# Designing a nanobody against a DUF2283 domain-containing protein

Target, a DUF2283 domain-containing protein from Cyanophyceae: MSFQINYDQEVDAAYFRLENETVLDSEEIADGIIVDYNQHNKIVGVELLGVKTINLGNLAVLIPLLPESFKAQIKDFFSLEFKTIEKSTY

Starting nanobody, numbered sequentially along the chain: QVQLVETGGGLVQAGGSLRLSCAASGNTSRVLKTGWFRQAPGKQRELVAAITRLGITDYADSVKGRFTISRDNTKGSVYLQMNSLKPEDTAVYYCAASGRWVLLPGNAYWGRGTQVTVSS

Here is the predicted structure of the unmutated complex.
Amino acid sequence: MSFQINYDQEVDAAYFRLENETVLDSEEIADGIIVDYNQHNKIVGVELLGVKTINLGNLAVLIPLLPESFKAQIKDFFSLEFKTIEKSTY
Amino acid sequence: QVQLVETGGGLVQAGGSLRLSCAASGNTSRVLKTGWFRQAPGKQRELVAAITRLGITDYADSVKGRFTISRDNTKGSVYLQMNSLKPEDTAVYYCAASGRWVLLPGNAYWGRGTQVTVSS
Repeated sequence: MSFQINYDQEVDAAYFRLENETVLDSEEIADGIIVDYNQHNKIVGVELLGVKTINLGNLAVLIPLLPESFKAQIKDFFSLEFKTIEKSTY
Repeated sequence: QVQLVETGGGLVQAGGSLRLSCAASGNTSRVLKTGWFRQAPGKQRELVAAITRLGITDYADSVKGRFTISRDNTKGSVYLQMNSLKPEDTAVYYCAASGRWVLLPGNAYWGRGTQVTVSS
């Protein structure tokens, strides 16, 4: 199972996705939090818009619903990004 | 909002080439992905190619190796180079742009479209 992560610093948007999957539908489940589904209604992507201003409560509602691979990748991303954001603010 | 204007459509013989251009204006700072859809008479609108601000591209299988999408890094204009055109490529081509990483008809701003006609 191959995973890709992209982050665009200028737009402050992140994309977590399974490789070799086609997205057929997307749902914004909370402000700036989008879930992408394949033809079998399986979660194959998560899109975050406004990462630095994301509502962590809304994100916490999403995490239990995700496959384990997404949970690990998103948690790792925020651990690293928090360090970067705090250094910039500081 | 975002306004998109397509140019470069027209009539061309099979085997020929065309280059489509998409210029965006308005509130474009949050556009992540821009691409091209096409719709032939009696068919559903289908994705042809798309490109992100980071240069990541997607292509429909039917156009791989023949079409190339590109982005002007300075202006953010998006181009579709169409080579080895076939009559089956005849359609109205629409530029579409989205603030999402995945470009779908329901999440996009749309241009008015430009006709491409490939004669046999």

All structures and outcomes here come from computation, and none from an assay.

## 1. W101F and G106S

Problem: In the binder's CDR3, Trp101 packs against target Asn6, Asp8, Ala13, Ala14, Tyr15 and Glu47. It hydrogen-bonds to Ala14's backbone and, through its own backbone, to Glu47. Binder Gly106 makes no stable contact. What is the expected effect of W101F with G106S?

Solution: The pair is expected to diminish binding, so the starting design remains the incumbent, the best so far. Phe101 loses Asn6, Asp8 and the bond to Ala14, Ser106 adds no contact, and binder Arg100 loses its salt bridge to target Glu28. Phenylalanine's smaller ring, which lacks an NH donor, is the likely cause.

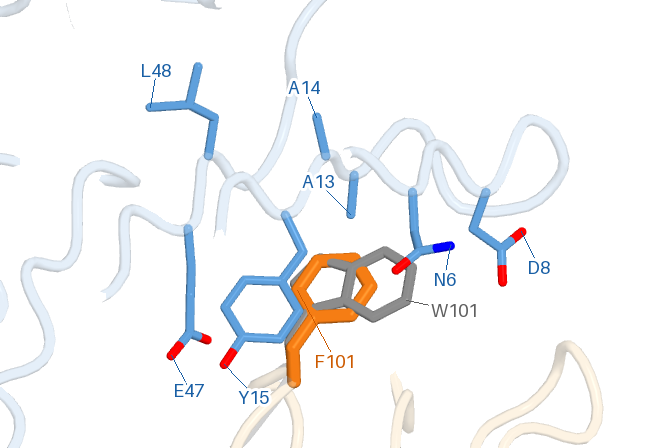
W101F beside target Asn6, Asp8, Ala14, Tyr15 and Glu47, with the old side chain gray, the new one orange and target residues blue. Here and below, any dashes link polar atoms that lie close in one sampled model; the text follows the consensus of the predictions, so the two can differ.

## 2. G99Y and W101I

Problem: Binder Gly99 grazes target Leu49, while Trp101 spans the strand surface around target Ala14 and Tyr15. How does predicted binding shift, if at all, with G99Y and W101I?

Solution: It shifts sharply downward, and the incumbent stays. No reliable complex emerges. Isoleucine has neither tryptophan's flat face nor its donor, a plausible cause, though this candidate cannot separate the two mutations.

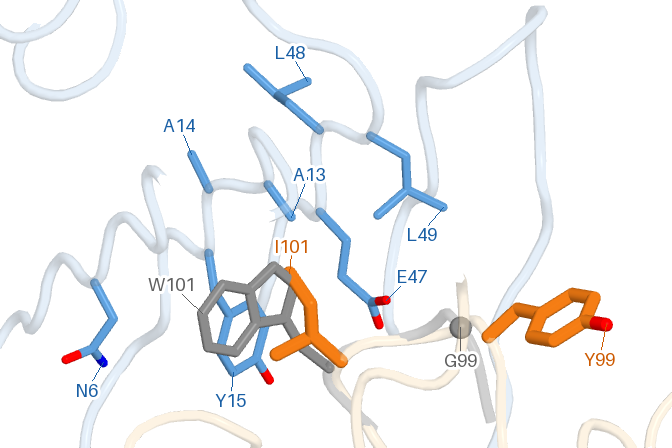
W101I and G99Y near target Ala14, Tyr15, Glu47 and Leu49.

## 3. L32M and R100K

Problem: Binder Leu32, in CDR1, rests on target Asp8, Val11 and Ala13. Binder Arg100 pairs with target Glu28 and lies against Ile34. Does L32M with R100K retain, exceed or fall short of the incumbent's predicted binding?

Solution: It is predicted to fall far short and is dropped. Met32 loses Asp8, but Lys100 keeps both of arginine's contacts, and binder Leu104 gains target Leu24. These small changes do not explain so large a loss.

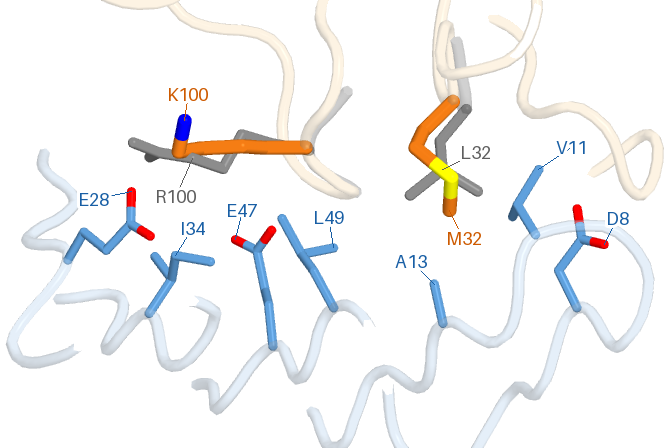
R100K and L32M with target Asp8, Val11, Ala13, Glu28 and Ile34.

## 4. R53F and L104G

Problem: Binder Arg53, in CDR2, forms salt bridges with target Asp8 and Glu10 and touches Val11. Binder Leu104, in CDR3, leans on target Asp25. Is R53F with L104G predicted to be the better binder?

Solution: No, it is predicted to be far worse, and the incumbent holds. The model cannot place it confidently. Phenylalanine offers the two carboxylates no polar partner, and glycine removes a packing side chain, so either could be responsible.

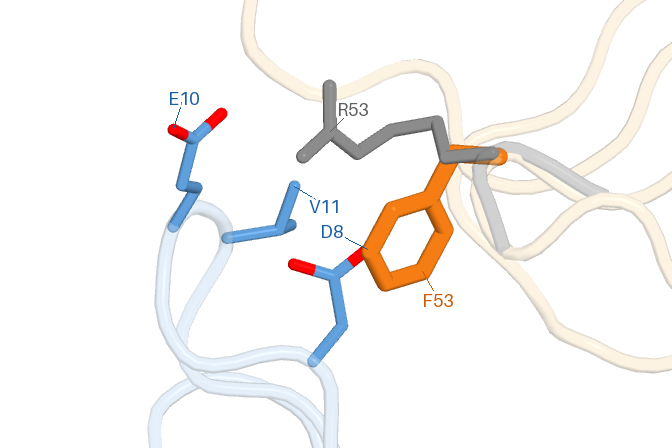
R53F, laid onto the incumbent's pose, near target Asp8, Glu10 and Val11.

## 5. L54Q

Problem: Binder Leu54, in CDR2, packs against target Asp8. What's the likely effect of L54Q?

Solution: Likely a gain in binding, and this candidate becomes the incumbent. Gln54 keeps the Asp8 contact and adds a hydrogen bond to the backbone of target Tyr7. An amide probably suits this exposed stretch of strand because it can engage backbone groups that leucine can only cover.

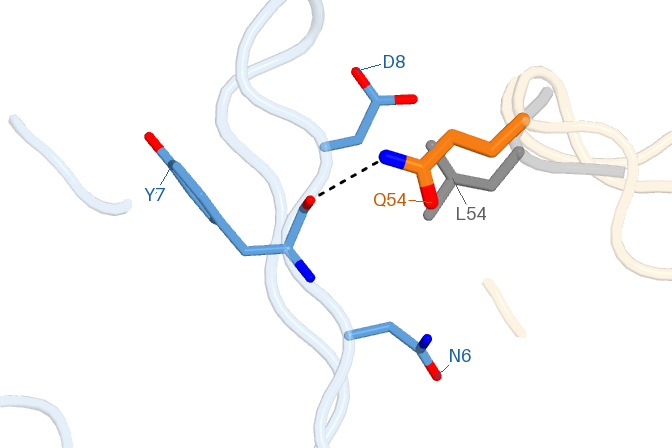
L54Q beside target Asn6, Tyr7 and Asp8.

## 6. V102I and L104P

Problem: In CDR3, binder Val102 touches target Tyr15 and Val23, and Leu104 touches target Asp25. What should V102I with L104P do to binding?

Solution: They are expected to diminish it and are not kept. Ile102 retains only Val23, and Pro104 has no lasting contact. Binder Arg100 gains a hydrogen bond to target Ser26 and salt bridges to Asp36 and Glu47, but these apparently do not make up for the lost packing.

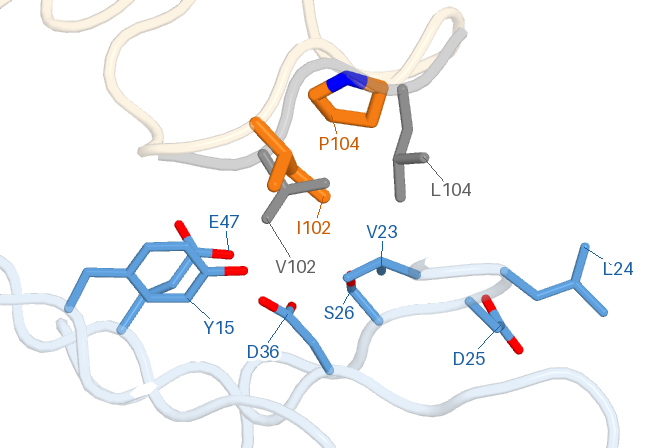
V102I and L104P near target Tyr15, Val23 and Asp25.

## 7. R53H and R100W

Problem: Binder Arg53 makes salt bridges to target Asp8 and Glu10 and packs against Glu10 and Val11. In the incumbent, binder Arg100 touches only target Ile34. Which way, if any, does predicted binding shift with R53H and R100W?

Solution: It shifts upward, and both mutations enter the incumbent. His53 hydrogen-bonds to Asp8 and packs against Asp8, Glu10 and Val11. Trp100 spreads across target Ser26, Glu28 and Ile34, and binder Val102 gains a backbone hydrogen bond to target Glu47. Close-fitting rings may serve this acidic surface better than long charged side chains, though neither mutation can be credited alone.

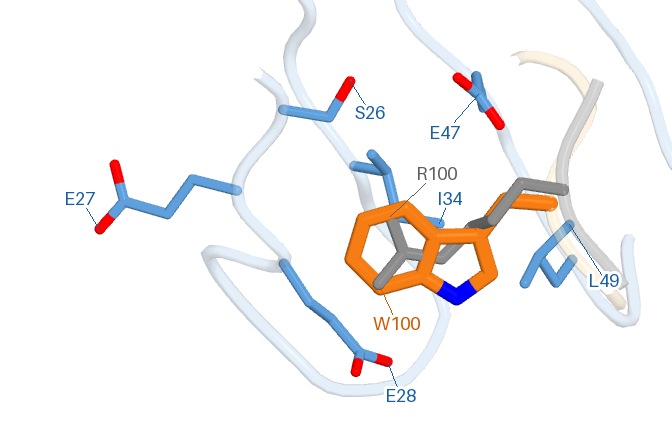
R100W beside target Ser26, Glu28 and Ile34.

## 8. Q54L and W101F

Problem: Binder Gln54 bonds to the backbone of target Tyr7 and touches Asp8. Binder Trp101 holds its broad patch, including the bond to target Ala14. Is Q54L with W101F predicted to match, exceed or fall short of the incumbent?

Solution: It falls short in the prediction and is set aside. Leu54 loses the Tyr7 bond, while Phe101 again loses Asn6, Asp8 and the Ala14 bond. Giving up two hydrogen bonds to the target's backbone plausibly accounts for the decline.

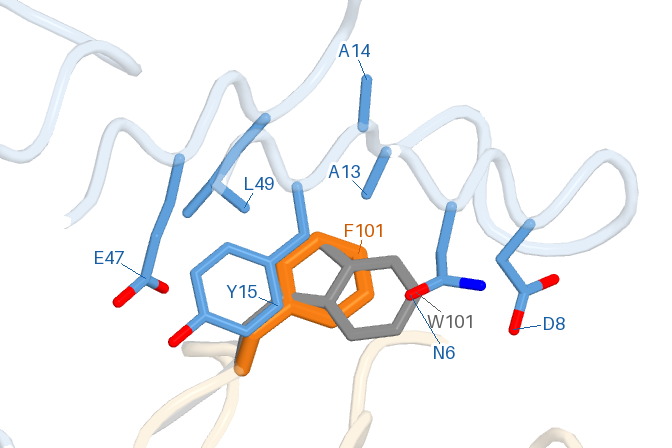
W101F near target Asn6, Asp8, Ala14 and Tyr15.

## 9. L32F and H53F

Problem: Binder Leu32 sits against target Asp8, Val11 and Ala13. Binder His53 bonds to Asp8 and also touches Glu10 and Val11. Does L32F with H53F make a better predicted binder?

Solution: No, a far worse one, and the incumbent stands. No dependable binding arrangement is found. Two phenyl rings may crowd the same target loop, and neither can hydrogen-bond to Asp8.

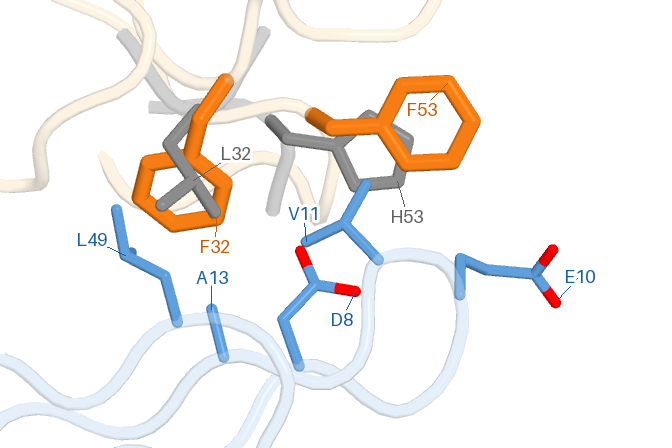
L32F and H53F near target Asp8, Glu10, Val11 and Ala13.

## 10. L32K

Problem: Binder Leu32 covers target Val11 and Ala13, next to its contact with Asp8. What's the likely effect of L32K?

Solution: Likely a large loss in binding, so leucine stays. The model gives no trustworthy complex. Despite the nearby aspartate, this spot seems to need a compact hydrophobic group, and lysine's charge would be costly to bury against valine and alanine.

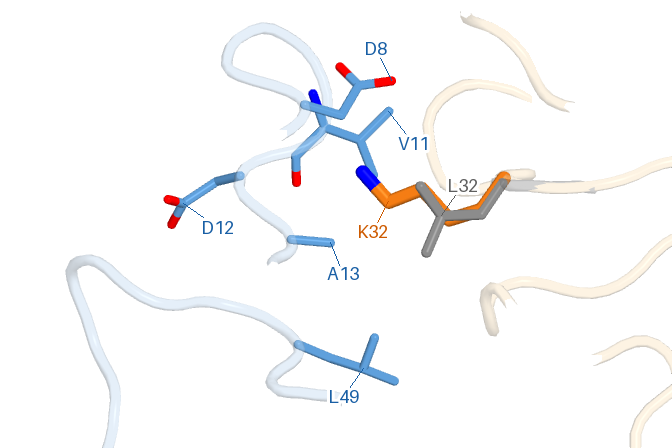
L32K, laid onto the incumbent's pose, near target Asp8, Val11 and Ala13.

## 11. I56S and L104Y

Problem: Binder Ile56, in CDR2, only brushes target Asn6, and binder Leu104 rests on target Asp25. What effect is expected from I56S with L104Y?

Solution: They are expected to diminish binding greatly and are discarded. Ser56 makes no steady contact, Tyr104 moves to target Ser26, and binder Val102 loses target Tyr15. The larger ring may displace this part of CDR3, although I56S could contribute too.

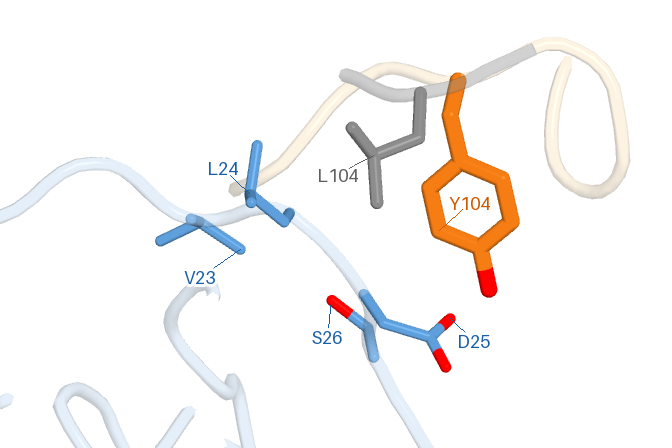
L104Y beside target Val23, Leu24, Asp25 and Ser26.

## 12. V31I and G99A

Problem: Binder Val31, in CDR1, just reaches target Val11, and binder Gly99 just reaches target Leu49. Does predicted binding shift with V31I and G99A?

Solution: It doesn't shift appreciably, and the incumbent is unchanged. Both contacts remain marginal. One extra carbon at each of these peripheral positions probably fills nothing and obstructs nothing.

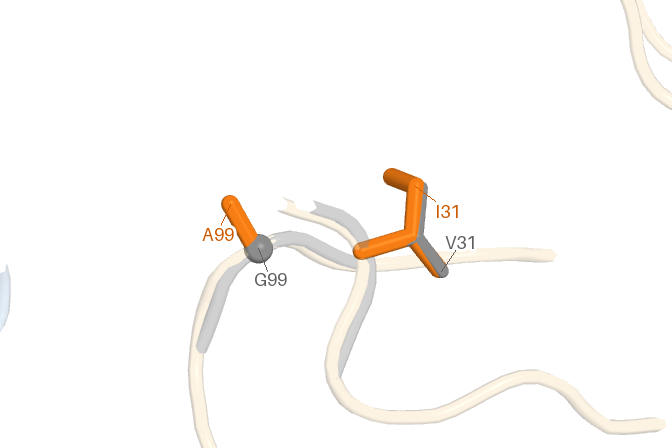
V31I and G99A, with no target residue close enough to be drawn.

## 13. Q54L and D58E

Problem: Binder Gln54 touches target Asp8 and bonds to Tyr7's backbone, while Asp58, also in CDR2, has no regular target contact. Does Q54L with D58E retain, exceed or fall short of the incumbent's predicted binding?

Solution: It is predicted to roughly retain it, and the incumbent stays. Leu54 keeps Asp8 but loses the Tyr7 bond, and Glu58 stays clear of the target. That bond may matter less in this background, or D58E may compensate in a way the contacts do not show.

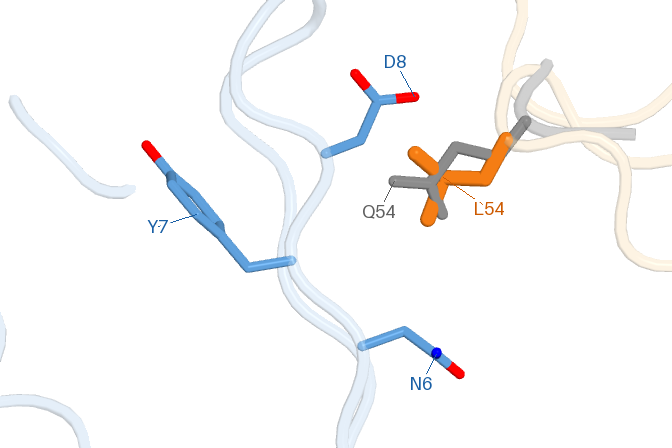
Q54L beside target Asn6, Tyr7 and Asp8.

## 14. Q54Y

Problem: Binder Gln54 lies along target Tyr7 and Asp8, bonded to the former's backbone. Is Q54Y predicted to be the better binder?

Solution: No, it is predicted to be far worse, so glutamine stays. Tyr54 touches Asp8 without the Tyr7 bond, and binder His53 loses target Val11. Leucine also lacks that bond and fares much better, which suggests that tyrosine's bulk disturbs how CDR2 sits.

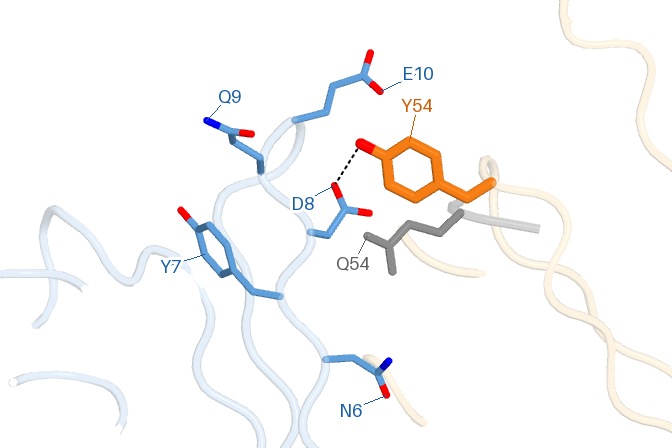
Q54Y near target Tyr7, Asp8, Gln9 and Glu10.

## 15. W101G

Problem: Binder Trp101 reaches from target Asn6 and Asp8 across Ala13, Ala14 and Tyr15 to Glu47. What's the likely effect of W101G?

Solution: Likely a severe loss in binding, and tryptophan is retained. The candidate has no confidently modelled position on the target. This lone mutation supports Trp101 as an anchor: the target's small alanines seem to leave room for a large ring, which glycine leaves empty.

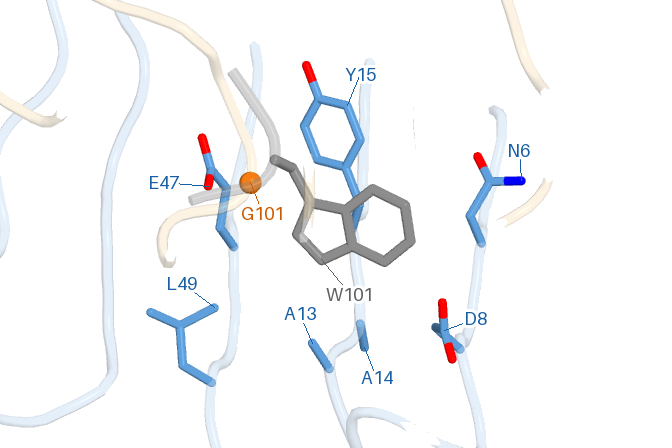
W101G, laid onto the incumbent's pose, near target Ala13, Ala14, Tyr15 and Glu47.

## 16. L104E

Problem: Binder Leu104 has one steady partner, target Asp25. What is the expected effect of L104E on binding?

Solution: It is expected to diminish binding drastically and is rejected. No convincing complex forms in the model. Glutamate puts a negative charge beside Asp25 and removes a hydrophobic side chain, so repulsion and lost packing may both contribute.

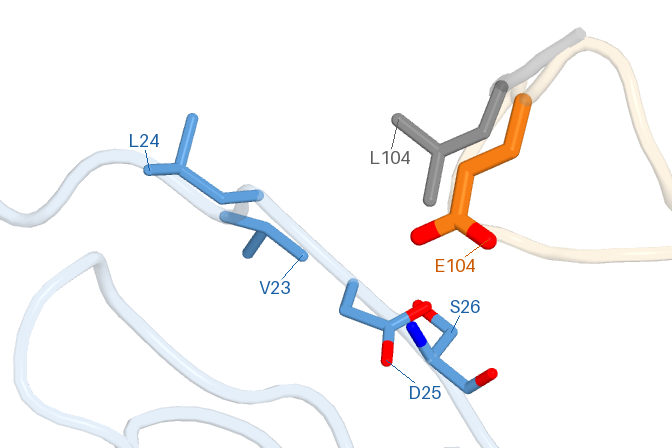
L104E, laid onto the incumbent's pose, near target Val23, Leu24 and Asp25.

## 17. S29R and L104V

Problem: Binder Ser29, in CDR1, skims target Val11, and binder Leu104 packs against target Asp25. How does predicted binding shift with S29R and L104V?

Solution: It shifts steeply downward, leaving the incumbent in place. The binder's placement becomes uncertain. Valine may be too short to stand in for leucine, or arginine may intrude near Val11; the pair cannot distinguish these explanations.

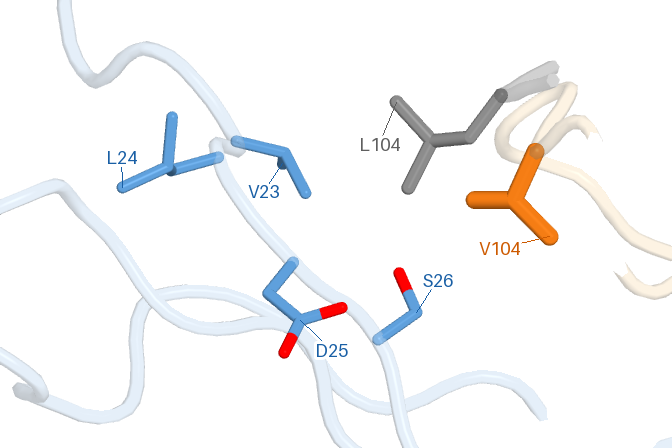
L104V near target Val23, Leu24, Asp25 and Ser26.

## 18. T57A and G99Y

Problem: Binder Thr57, in CDR2, has no stable target contact, and binder Gly99 grazes target Leu49. Is T57A with G99Y predicted to match, exceed or fall short of the incumbent?

Solution: It is predicted to exceed it and becomes the new incumbent. Ala57 makes no contact and Tyr99 still only grazes Leu49, so the contacts do not explain the gain. An effect on loop shape is possible. Tolerance of Tyr99 here points to W101I as the likelier trouble in candidate 2.

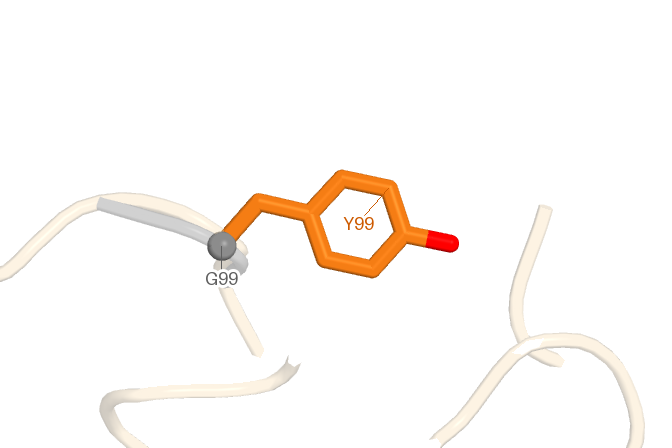
G99Y, with no target residue close enough to be drawn.

## 19. H53N and L104T

Problem: Binder His53 bonds to target Asp8 and packs against Asp8, Glu10 and Val11, while binder Leu104 touches target Asp25. Is H53N with L104T predicted to bind better?

Solution: No, it is predicted to be far worse and is not adopted. Asn53 keeps the hydrogen bond but none of the packing, Thr104 loses Asp25, and binder Gln54 no longer rests on Asp8. The smaller polar side chains apparently cover too little surface, though their shares of the loss are unknown.

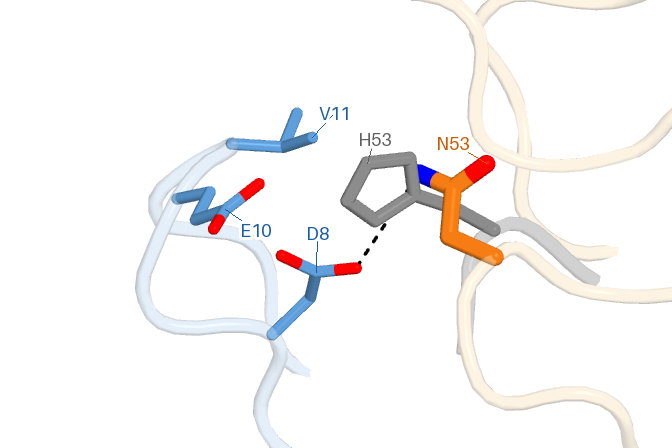
H53N beside target Asp8, Glu10 and Val11.

## The resulting design

Candidate 18 is the best overall. It carries R53H, L54Q, T57A, G99Y and R100W, has a confidently modelled interface, and is predicted to bind far better than the starting design.

Its sequence: QVQLVETGGGLVQAGGSLRLSCAASGNTSRVLKTGWFRQAPGKQRELVAAITHQGIADYADSVKGRFTISRDNTKGSVYLQMNSLKPEDTAVYYCAASYWWVLLPGNAYWGRGTQVTVSS

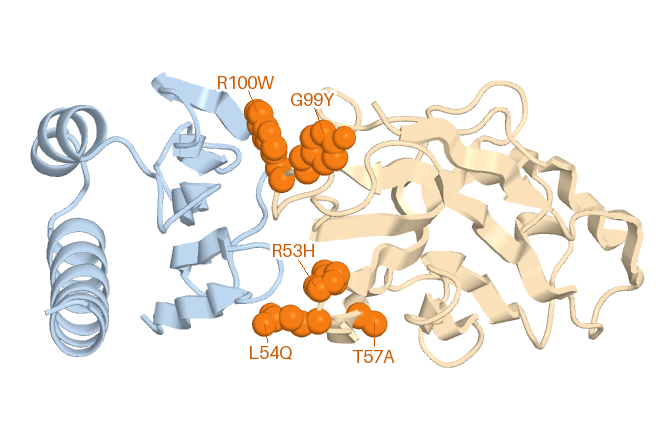
The whole final complex, with the target pale blue, the binder pale orange and side chains that differ from the start as orange spheres.

## What this target wants

The predictions favor three hydrophobic anchors on the binder, each supported by a single mutation. Trp101 covers the target's strands around Ala13, Ala14 and Tyr15 and bonds to Ala14's backbone. Leu32 fits against target Val11 and Ala13, and Leu104 rests on target Asp25. Every candidate replacing one of them fares worse, even with similar side chains, though most carry a second mutation.

Around these anchors, the predictions favor a ring that both packs and hydrogen-bonds at binder position 53, and a broad aromatic at 100 over target Ser26, Glu28 and Ile34; His53 and Trp100 are supported as a pair. Binder Val102 adds packing against target Tyr15 and Val23. At binder position 54, glutamine reaches the backbone of target Tyr7, though its advantage over leucine is not consistent. Binder Ala57 and Tyr99 are favored together for no evident reason.

The predictions argue against shrinking binder residue 101, placing lysine at 32 or glutamate at 104, and putting tyrosine at 54. Although the target's surface is acidic, they favor close packing and well-placed hydrogen bonds over simply adding positive charge.